Designing a minibinder against diheme cytochrome c

The target is diheme cytochrome c, or possibly one domain of it: MKIKVLKEFYDKKEGVMRYVGDTFIVNQERYREIYENLKAYCSQCHWIEEVKEVKEDGHSTKTSKNSVRDKHTNKR

The starting minibinder is: GIKFILNGKEYEVDDNEFELELNGRKYYAEYHEVRAYRDSNGKKRTELKLMLNMADKKDEKDDVAMILTLIFDENGKIIEQ

Predicted complex (target, then binder):
């Protein structure tokens, strides 16, 4: 599932800042962990929300360092 | 390093964690980022971001940290963010 950041926080697991407007992919278990941990800091804050993405093109492919279907390389 | 007064208490930011009290709760704070910028009115500002971990929380399940952002005026006084 895709989540959107509404209030910035530090993601210790990935070692990165999550800025307002950032989006990233997680499974439901990971979403629940982040949600509950952020809630402990501020239960009144709106930290994250789920984004329902609609894709018309279907060319959005995830790139890995060793993927032969790398988008940067013209889908080589 | 950087010294500031928050809610009547003085803190100093260096390479170590330090205790910080905010809204009646204790955190372990550490330096994350500092930058200088000009606001929409052209006034010079310093932005300090601190990473806060709850002092009374067990770390094994705490995979996030709150960011406290402090904005300083030209004289080093905190102004509201």
């Amino acid at each position: 599932m895709k989540i959107k950041v509404l209030k910035e926080f530090y993601d210790k697991k990935e070692g990165v800042m999550r800025y307002v407007g950032d989006t990233f992919i997680v499974n439901q278990e990971r979403y629940r962990e982040i949600y509950e941990n952020l809630k402990a800091y501020c239960s009144q804050c709106h930290w994250i929300e789920e984004v329902k993405e609609v894709k018309e093109d279907g060319h959005s492919t995830k790139t890995s360092k060793n993927s032969v279907r790398d988008k940067h390389t013209n889908k080589r | 390093g950087i010294k500031f007064i928050l809610n009547g208490k003085e803190y100093e930011v260096d390479d170590n964690e330090f205790e910080l009290e905010l809204n009646g709760r204790k955190y372990y704070a550490e330096y994350h980022e500092v930058r200088a910028y000009r606001d929409s009115n052209g006034k010079k500002r310093t932005e300090l971001k601190l990473m806060l971990n709850m002092a009374d929380k067990k770390d094994e399940k705490d995979d996030v940290a709150m960011i406290l952002t402090l904005i300083f005026d030209e004289n080093g006084k905190i102004i509201e963010q």

Every structure and every effect on binding described here is a computer prediction, not a measurement.

The first candidate makes the replacement M66F in the binder's strand 6 and is predicted to bind worse than its parent, the starting design. Met66 rests against the target's Tyr41 and Trp47. Phenylalanine keeps both and also reaches target Lys7, but binder Asp62 stops packing against Tyr41. A rigid ring may fit here less comfortably than flexible methionine.

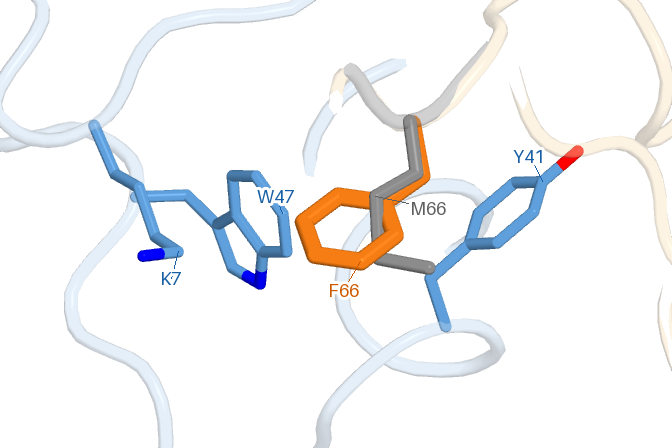
M66F, with the old side chain in gray, the new one in orange, and target Lys7, Tyr41 and Trp47 in blue. Dashes in these pictures mark polar contacts in a single prediction; the description keeps to bonds found in a majority of the models.

D63T, in the loop before strand 6, is predicted to be neutral. Threonine keeps the backbone pairing with target Lys12 and the hydrogen bond to Asn37. It trades a salt bridge to target Arg30 for a hydrogen bond, removes a negative charge near Glu33, and touches Lys13 and Glu33. The gains and losses may cancel, and the parent keeps Asp63.

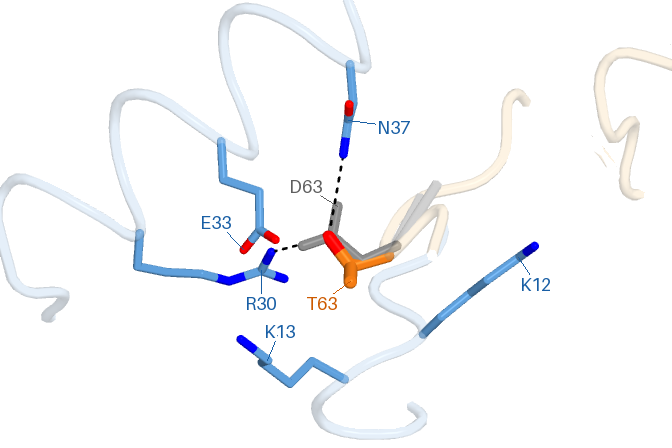
D63T beside target Lys12, Lys13, Arg30, Glu33 and Asn37.

With V64A, computed binding stays about level. Val64, in strand 6, nestles among the target's Phe9, Asn37, Leu38 and Tyr41, while the smaller alanine reaches only Phe9 and Leu38. Binder Met54 and Asp62 also lose contacts with Tyr41, perhaps offset by new packing against target Tyr10 and Lys12. The replacement is not kept.

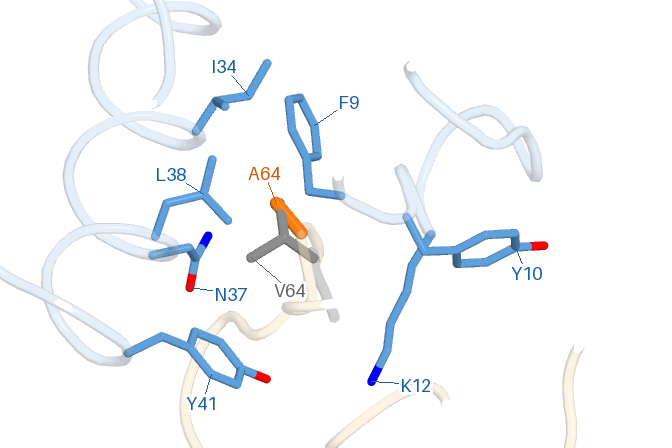
V64A among target residues including Phe9, Asn37, Leu38 and Tyr41.

K61Y+D63Q+V64Q comes out far behind in the prediction. It removes the charge that paired with target Arg30 and puts a polar group where valine met target Phe9 and Leu38. Either could be costly, but the binder cannot be placed reliably on the target, so there are no new contacts to interpret.

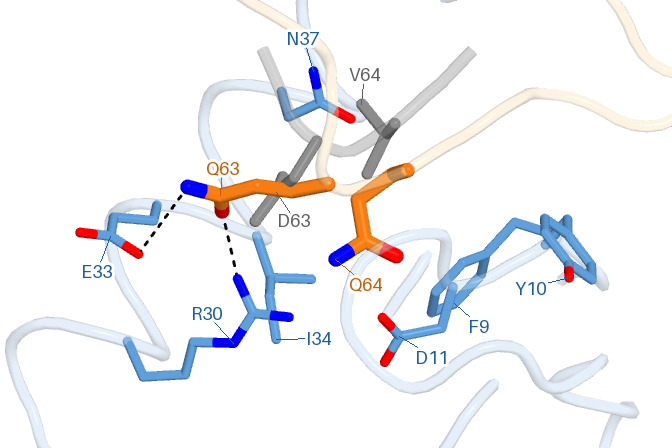
V64Q and D63Q near target Phe9, Arg30, Glu33, Ile34 and Asn37.

Computed binding goes down with R25E+E33L+M66E. In strand 4, binder position 25 loses its hydrogen bond to the backbone of target Ala40, while position 33 has no lasting contact before or after. Glu66 still lies against target Tyr41 and Trp47, though a charge may suit those rings poorly. The individual effects cannot be separated.

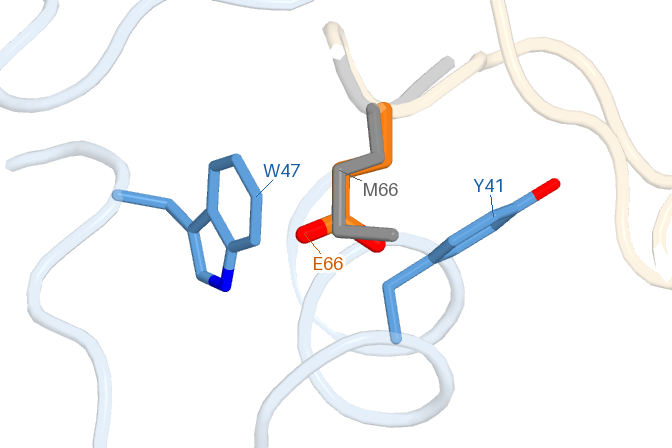
M66E beside target Tyr41 and Trp47, with the old binder overlaid on the new pose.

M51R+I67V+T69S is predicted to bind better and becomes the parent. Arg51, in strand 5, leans on target Tyr10 as methionine did. In strand 6, Val67 keeps isoleucine's contacts with target Glu8, Phe9 and Met17, while Ser69 only grazes Glu8, to which threonine made a hydrogen bond. Binder Asp62 gains a salt bridge to target Lys12, which may help, but no single replacement can take the credit.

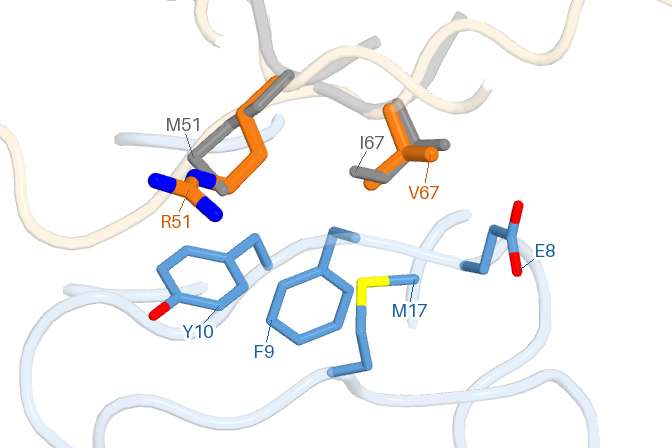
I67V and M51R with target Glu8, Phe9, Tyr10 and Met17.

N7D makes essentially no difference to the prediction. Neither asparagine nor aspartate at this binder loop position holds a contact with the target, which probably explains why the added charge matters so little. The parent is unchanged.

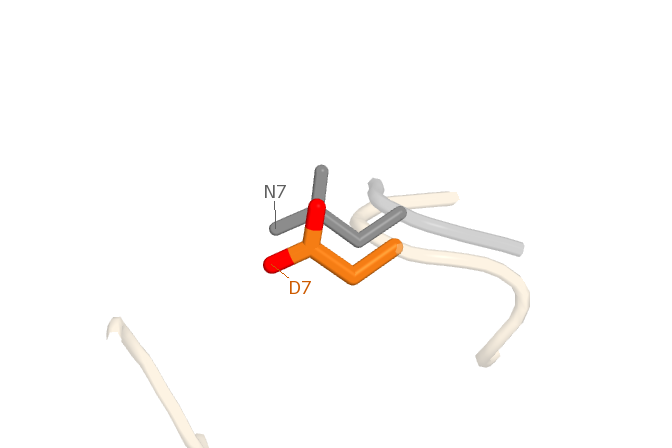
N7D, with no target residue near enough to draw.

H32K+R51M+K61P comes out about even in the prediction and is not carried forward. Lys32, in strand 4, keeps histidine's contact with target Tyr10 but loses Met17, and Met51 touches target Lys12 as well as Tyr10. In the loop, Pro61 gives up a backbone hydrogen bond to target Asn37, and binder Asp62 loses its salt bridge. New contacts elsewhere, including a hydrogen bond from binder Glu33 to target Tyr19, may compensate.

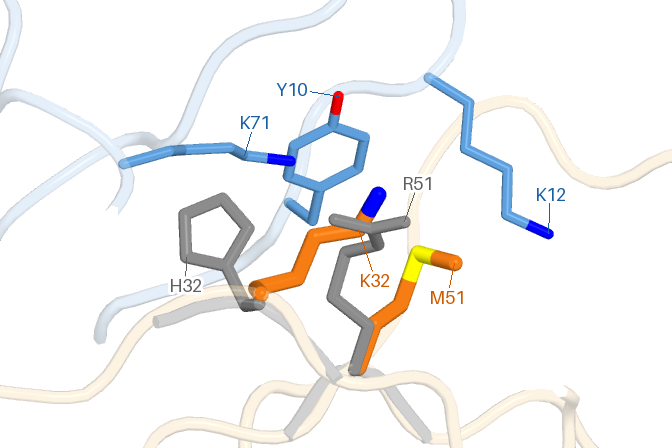
H32K and R51M near target Tyr10 and Lys12, with the old binder overlaid on the new pose.

D62M is predicted to be strongly deleterious. In the parent, Asp62 ties the loop to target Lys12 through a salt bridge and a backbone hydrogen bond, and also bonds to target Tyr41. Methionine exchanges all this for packing against target Asn37, and binder His32 and Met54 lose contacts too. The small acidic side chain seems to help seat the wider interface.

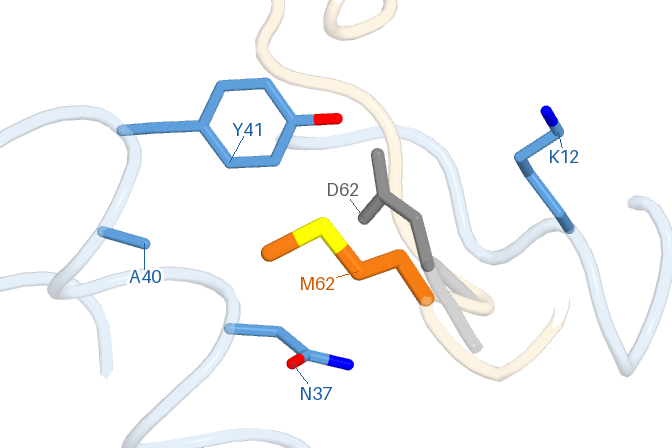
D62M with target Lys12, Asn37, Ala40 and Tyr41.

For L52V+D63W+V64E, computed binding goes down sharply. Val52, in strand 5, loses a backbone hydrogen bond to target Tyr41, and Trp63 forfeits aspartate's polar links to target Lys12, Arg30 and Asn37. Glu64 picks up Arg30 and Asn37, but sits against the target's hydrophobic Phe9, Ile34 and Leu38, close to negative Asp11. A new salt bridge probably cannot repay such costs.

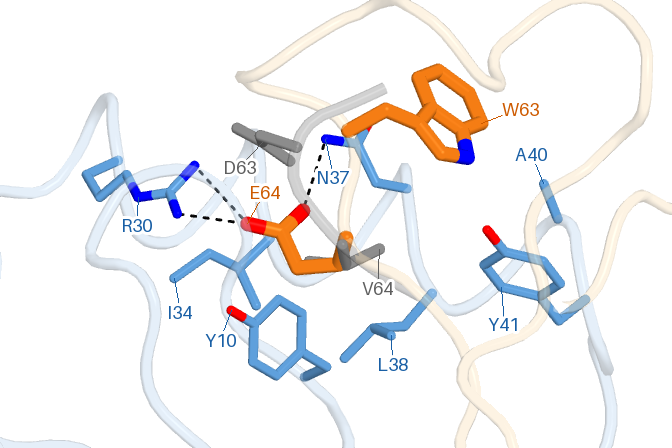
V64E and D63W near target Arg30, Ile34, Asn37, Leu38 and Tyr41.

M54P is predicted to bind far worse. Met54, in strand 5, covers target Ala40 and Tyr41 and makes a backbone hydrogen bond to the latter. Proline retains only the packing on Tyr41, and binder Lys61 loses its bond to target Asn37. With a constrained backbone and no amide hydrogen, proline is likely a poor match for this strand.

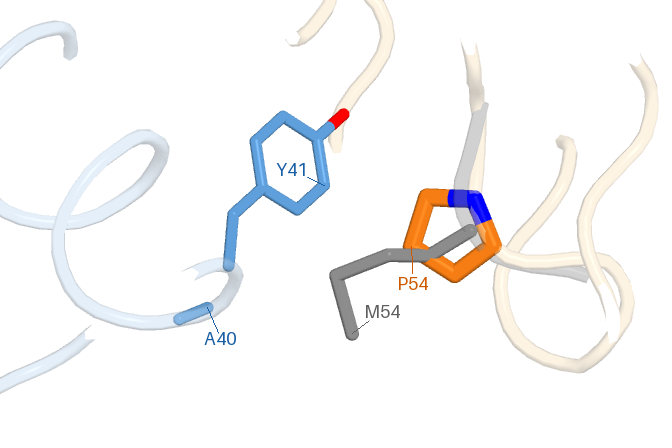
M54P beside target Ala40 and Tyr41.

N53D+M54P+V67I comes out behind the parent in the prediction. Pro54 again keeps only its packing on target Tyr41, and binder Tyr27 loses that ring. Ile67 touches the same residues as valine. Asp53 turns a hydrogen bond to target Lys12 into a salt bridge and adds a bond to Tyr41. That might explain why the drop is smaller than with M54P alone, though N53D is not tested by itself.

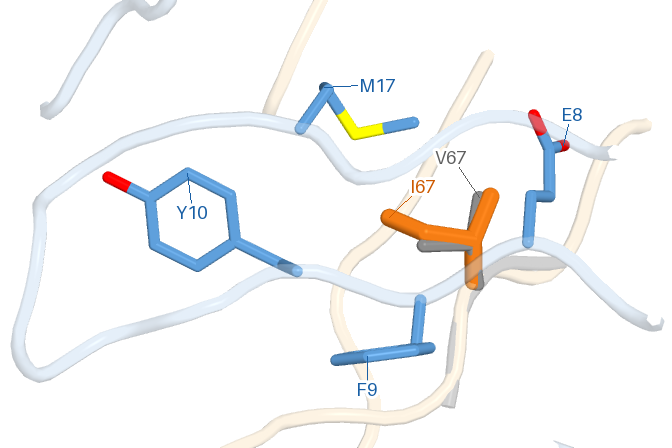
V67I with target Glu8, Phe9, Tyr10 and Met17, with the old binder overlaid on the new pose.

The prediction puts R51M+K61P+V67I far behind. Met51 and Ile67 keep the parent's packing partners, and Pro61 loses the backbone hydrogen bond to target Asn37. Yet R51M and K61P were tolerated alongside H32K, so the contacts do not explain the size of the drop. Valine may fit position 67 better, or Lys32 may have masked a cost.

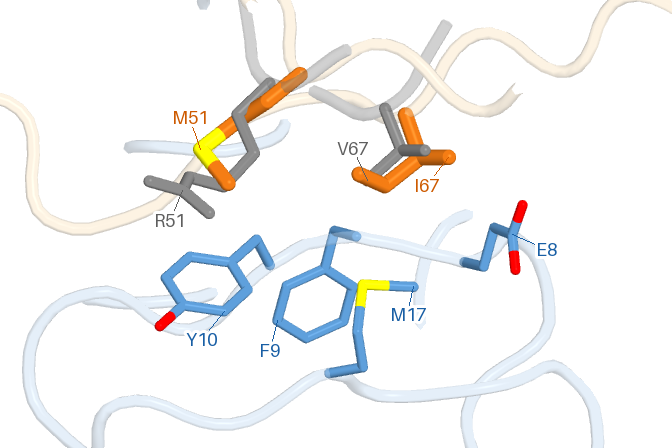
V67I and R51M with target Glu8, Phe9, Tyr10 and Met17.

V64A, tried on the current parent, is predicted to bind worse. Alanine touches target Phe9, Ile34 and Leu38 but loses Asn37 and Tyr41, while binder Val67 trades target Glu8 for Tyr10. The same replacement was neutral in the starting design, so the value of valine's extra bulk appears to depend on the surrounding sequence.

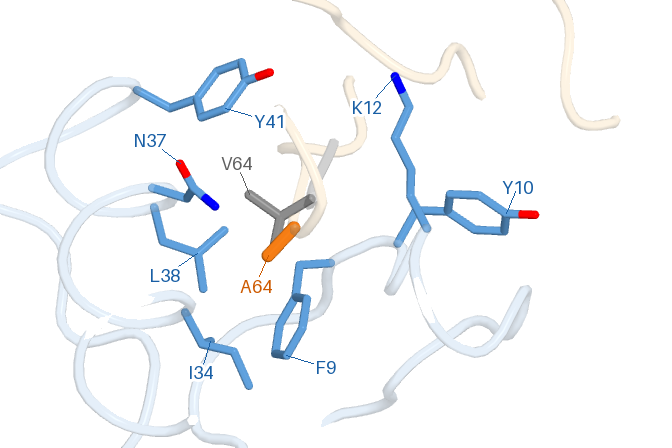
V64A among target Phe9, Ile34, Asn37, Leu38 and Tyr41.

N53D+M54E+D63E sends computed binding down steeply. Asp53 forms a salt bridge to target Lys12, and Glu63 keeps the one to Arg30 while pressing against the target's like-charged Glu33. Glu54 retains its backbone hydrogen bond but no longer covers target Ala40 and Tyr41, and binder Asp62 loses its bond to Tyr41. Lost hydrophobic contact and crowded negative charges are both plausible causes.

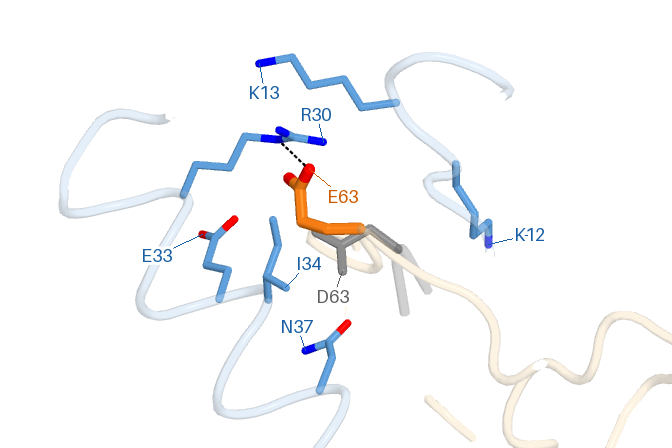
D63E near target Lys12, Arg30, Glu33 and Asn37.

L52D+K57T+A65V is predicted to be highly deleterious. Asp52 packs and hydrogen-bonds with target Tyr41, while Thr57 loses lysine's faint touch on target Ala40. Val65, in strand 6, keeps the backbone pairing with target Tyr10 and adds packing on Tyr10 and Lys12. However, binder Met54 loses its whole hold on Ala40 and Tyr41, which may outweigh the added contacts.

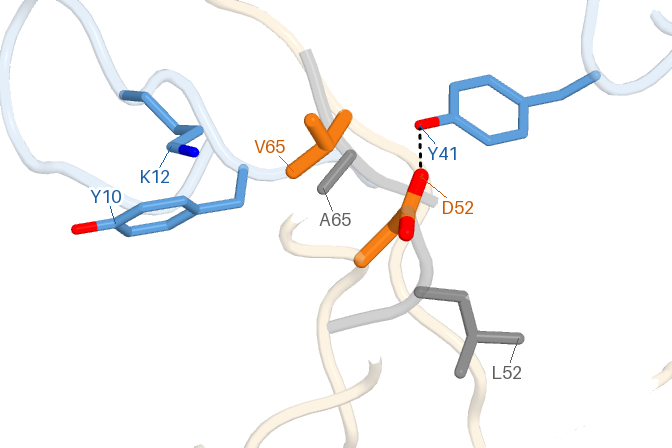
A65V and L52D with target Tyr10, Lys12 and Tyr41.

Computed binding goes down with K49A. Lys49, in strand 5, forms a salt bridge with target Glu8, and the short, uncharged alanine has no stable contact to offer in its place. No other contact changes, which suggests that this charge pair is useful in its own right.

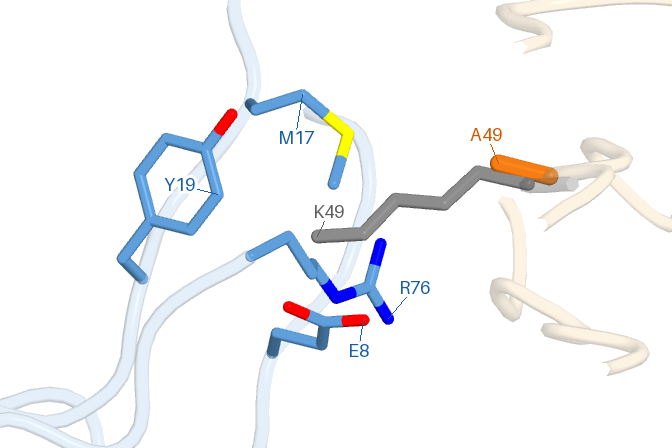
K49A near target Glu8, Met17 and Tyr19.

R25Q+Y27K+N53T is predicted to bind much worse. Gln25 loses the hydrogen bond to target Ala40, Lys27 only brushes target Tyr41 where tyrosine packed against it, and Thr53 gives up the hydrogen bond to target Lys12. The binder's loop also loses a bond to Asn37 and the salt bridge to Lys12. These losses probably add up, despite new contacts with target Lys13 and Ile34.

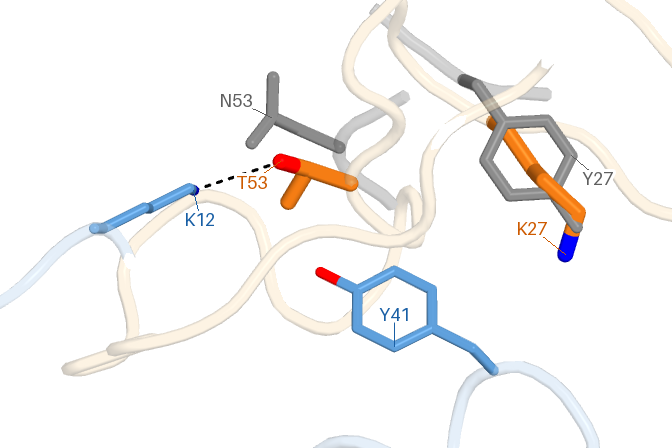
N53T and Y27K beside target Lys12 and Tyr41.

M54F comes out ahead in the prediction and is kept. Phenylalanine preserves methionine's packing on target Ala40 and Tyr41, along with the backbone hydrogen bond. Binder Asn53 gains a bond to Tyr41, and binder Ala65 and Val67 gain packing on target Lys12 and Tyr10, although binder Arg25 loses its hydrogen bond and Asp62 its salt bridge. A broad aromatic ring may cover this part of the target helix more snugly.

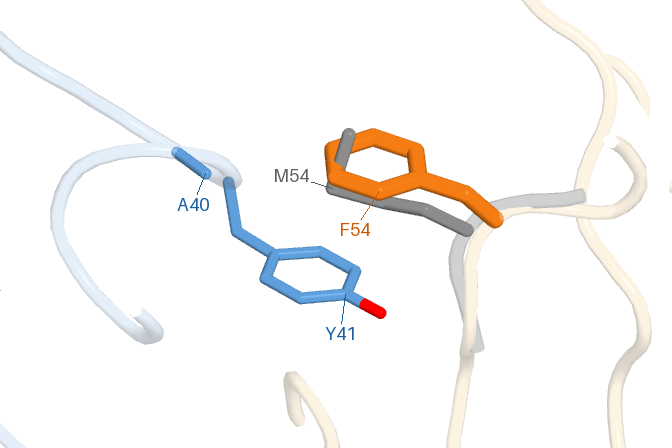
M54F beside target Ala40 and Tyr41.

The best design overall carries M51R+M54F+I67V+T69S. It is predicted to bind far better than the start, with a confidently modelled interface. Its sequence is: GIKFILNGKEYEVDDNEFELELNGRKYYAEYHEVRAYRDSNGKKRTELKLRLNFADKKDEKDDVAMVLSLIFDENGKIIEQ

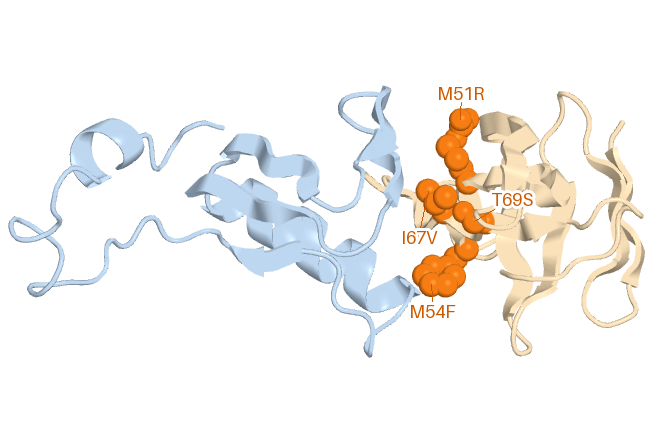
The final complex, with the target in pale blue, the binder in pale orange, and side chains that differ from the start as orange spheres.

The predictions favor a binder that surrounds target Tyr41 with hydrophobic side chains: phenylalanine at position 54, supported by Tyr27 and a flexible Met66. Next to these, binder Val64 suits the patch formed by target Phe9 and Leu38. Along the target's strand, binder Ala65 pairs backbone to backbone with Tyr10, while binder His32, Arg51 and Val67 pack around that residue. Arg51 and Val67 are favored as part of a set with Ser69.

They also favor keeping the polar links: a positive binder Lys49 for target Glu8, Asn53 for target Lys12 and Tyr41, and Asp62 for Tyr41. Binder position 63 does best with a small polar side chain facing target Arg30, either aspartate or threonine. The changes to avoid, by these predictions, are proline at 54, methionine at 62, phenylalanine at 66 and alanine at 49, along with alanine at 64 in the improved sequence. Polar or charged side chains at 54, 64 and 66 also look unfavorable, though that evidence comes only from combined replacements.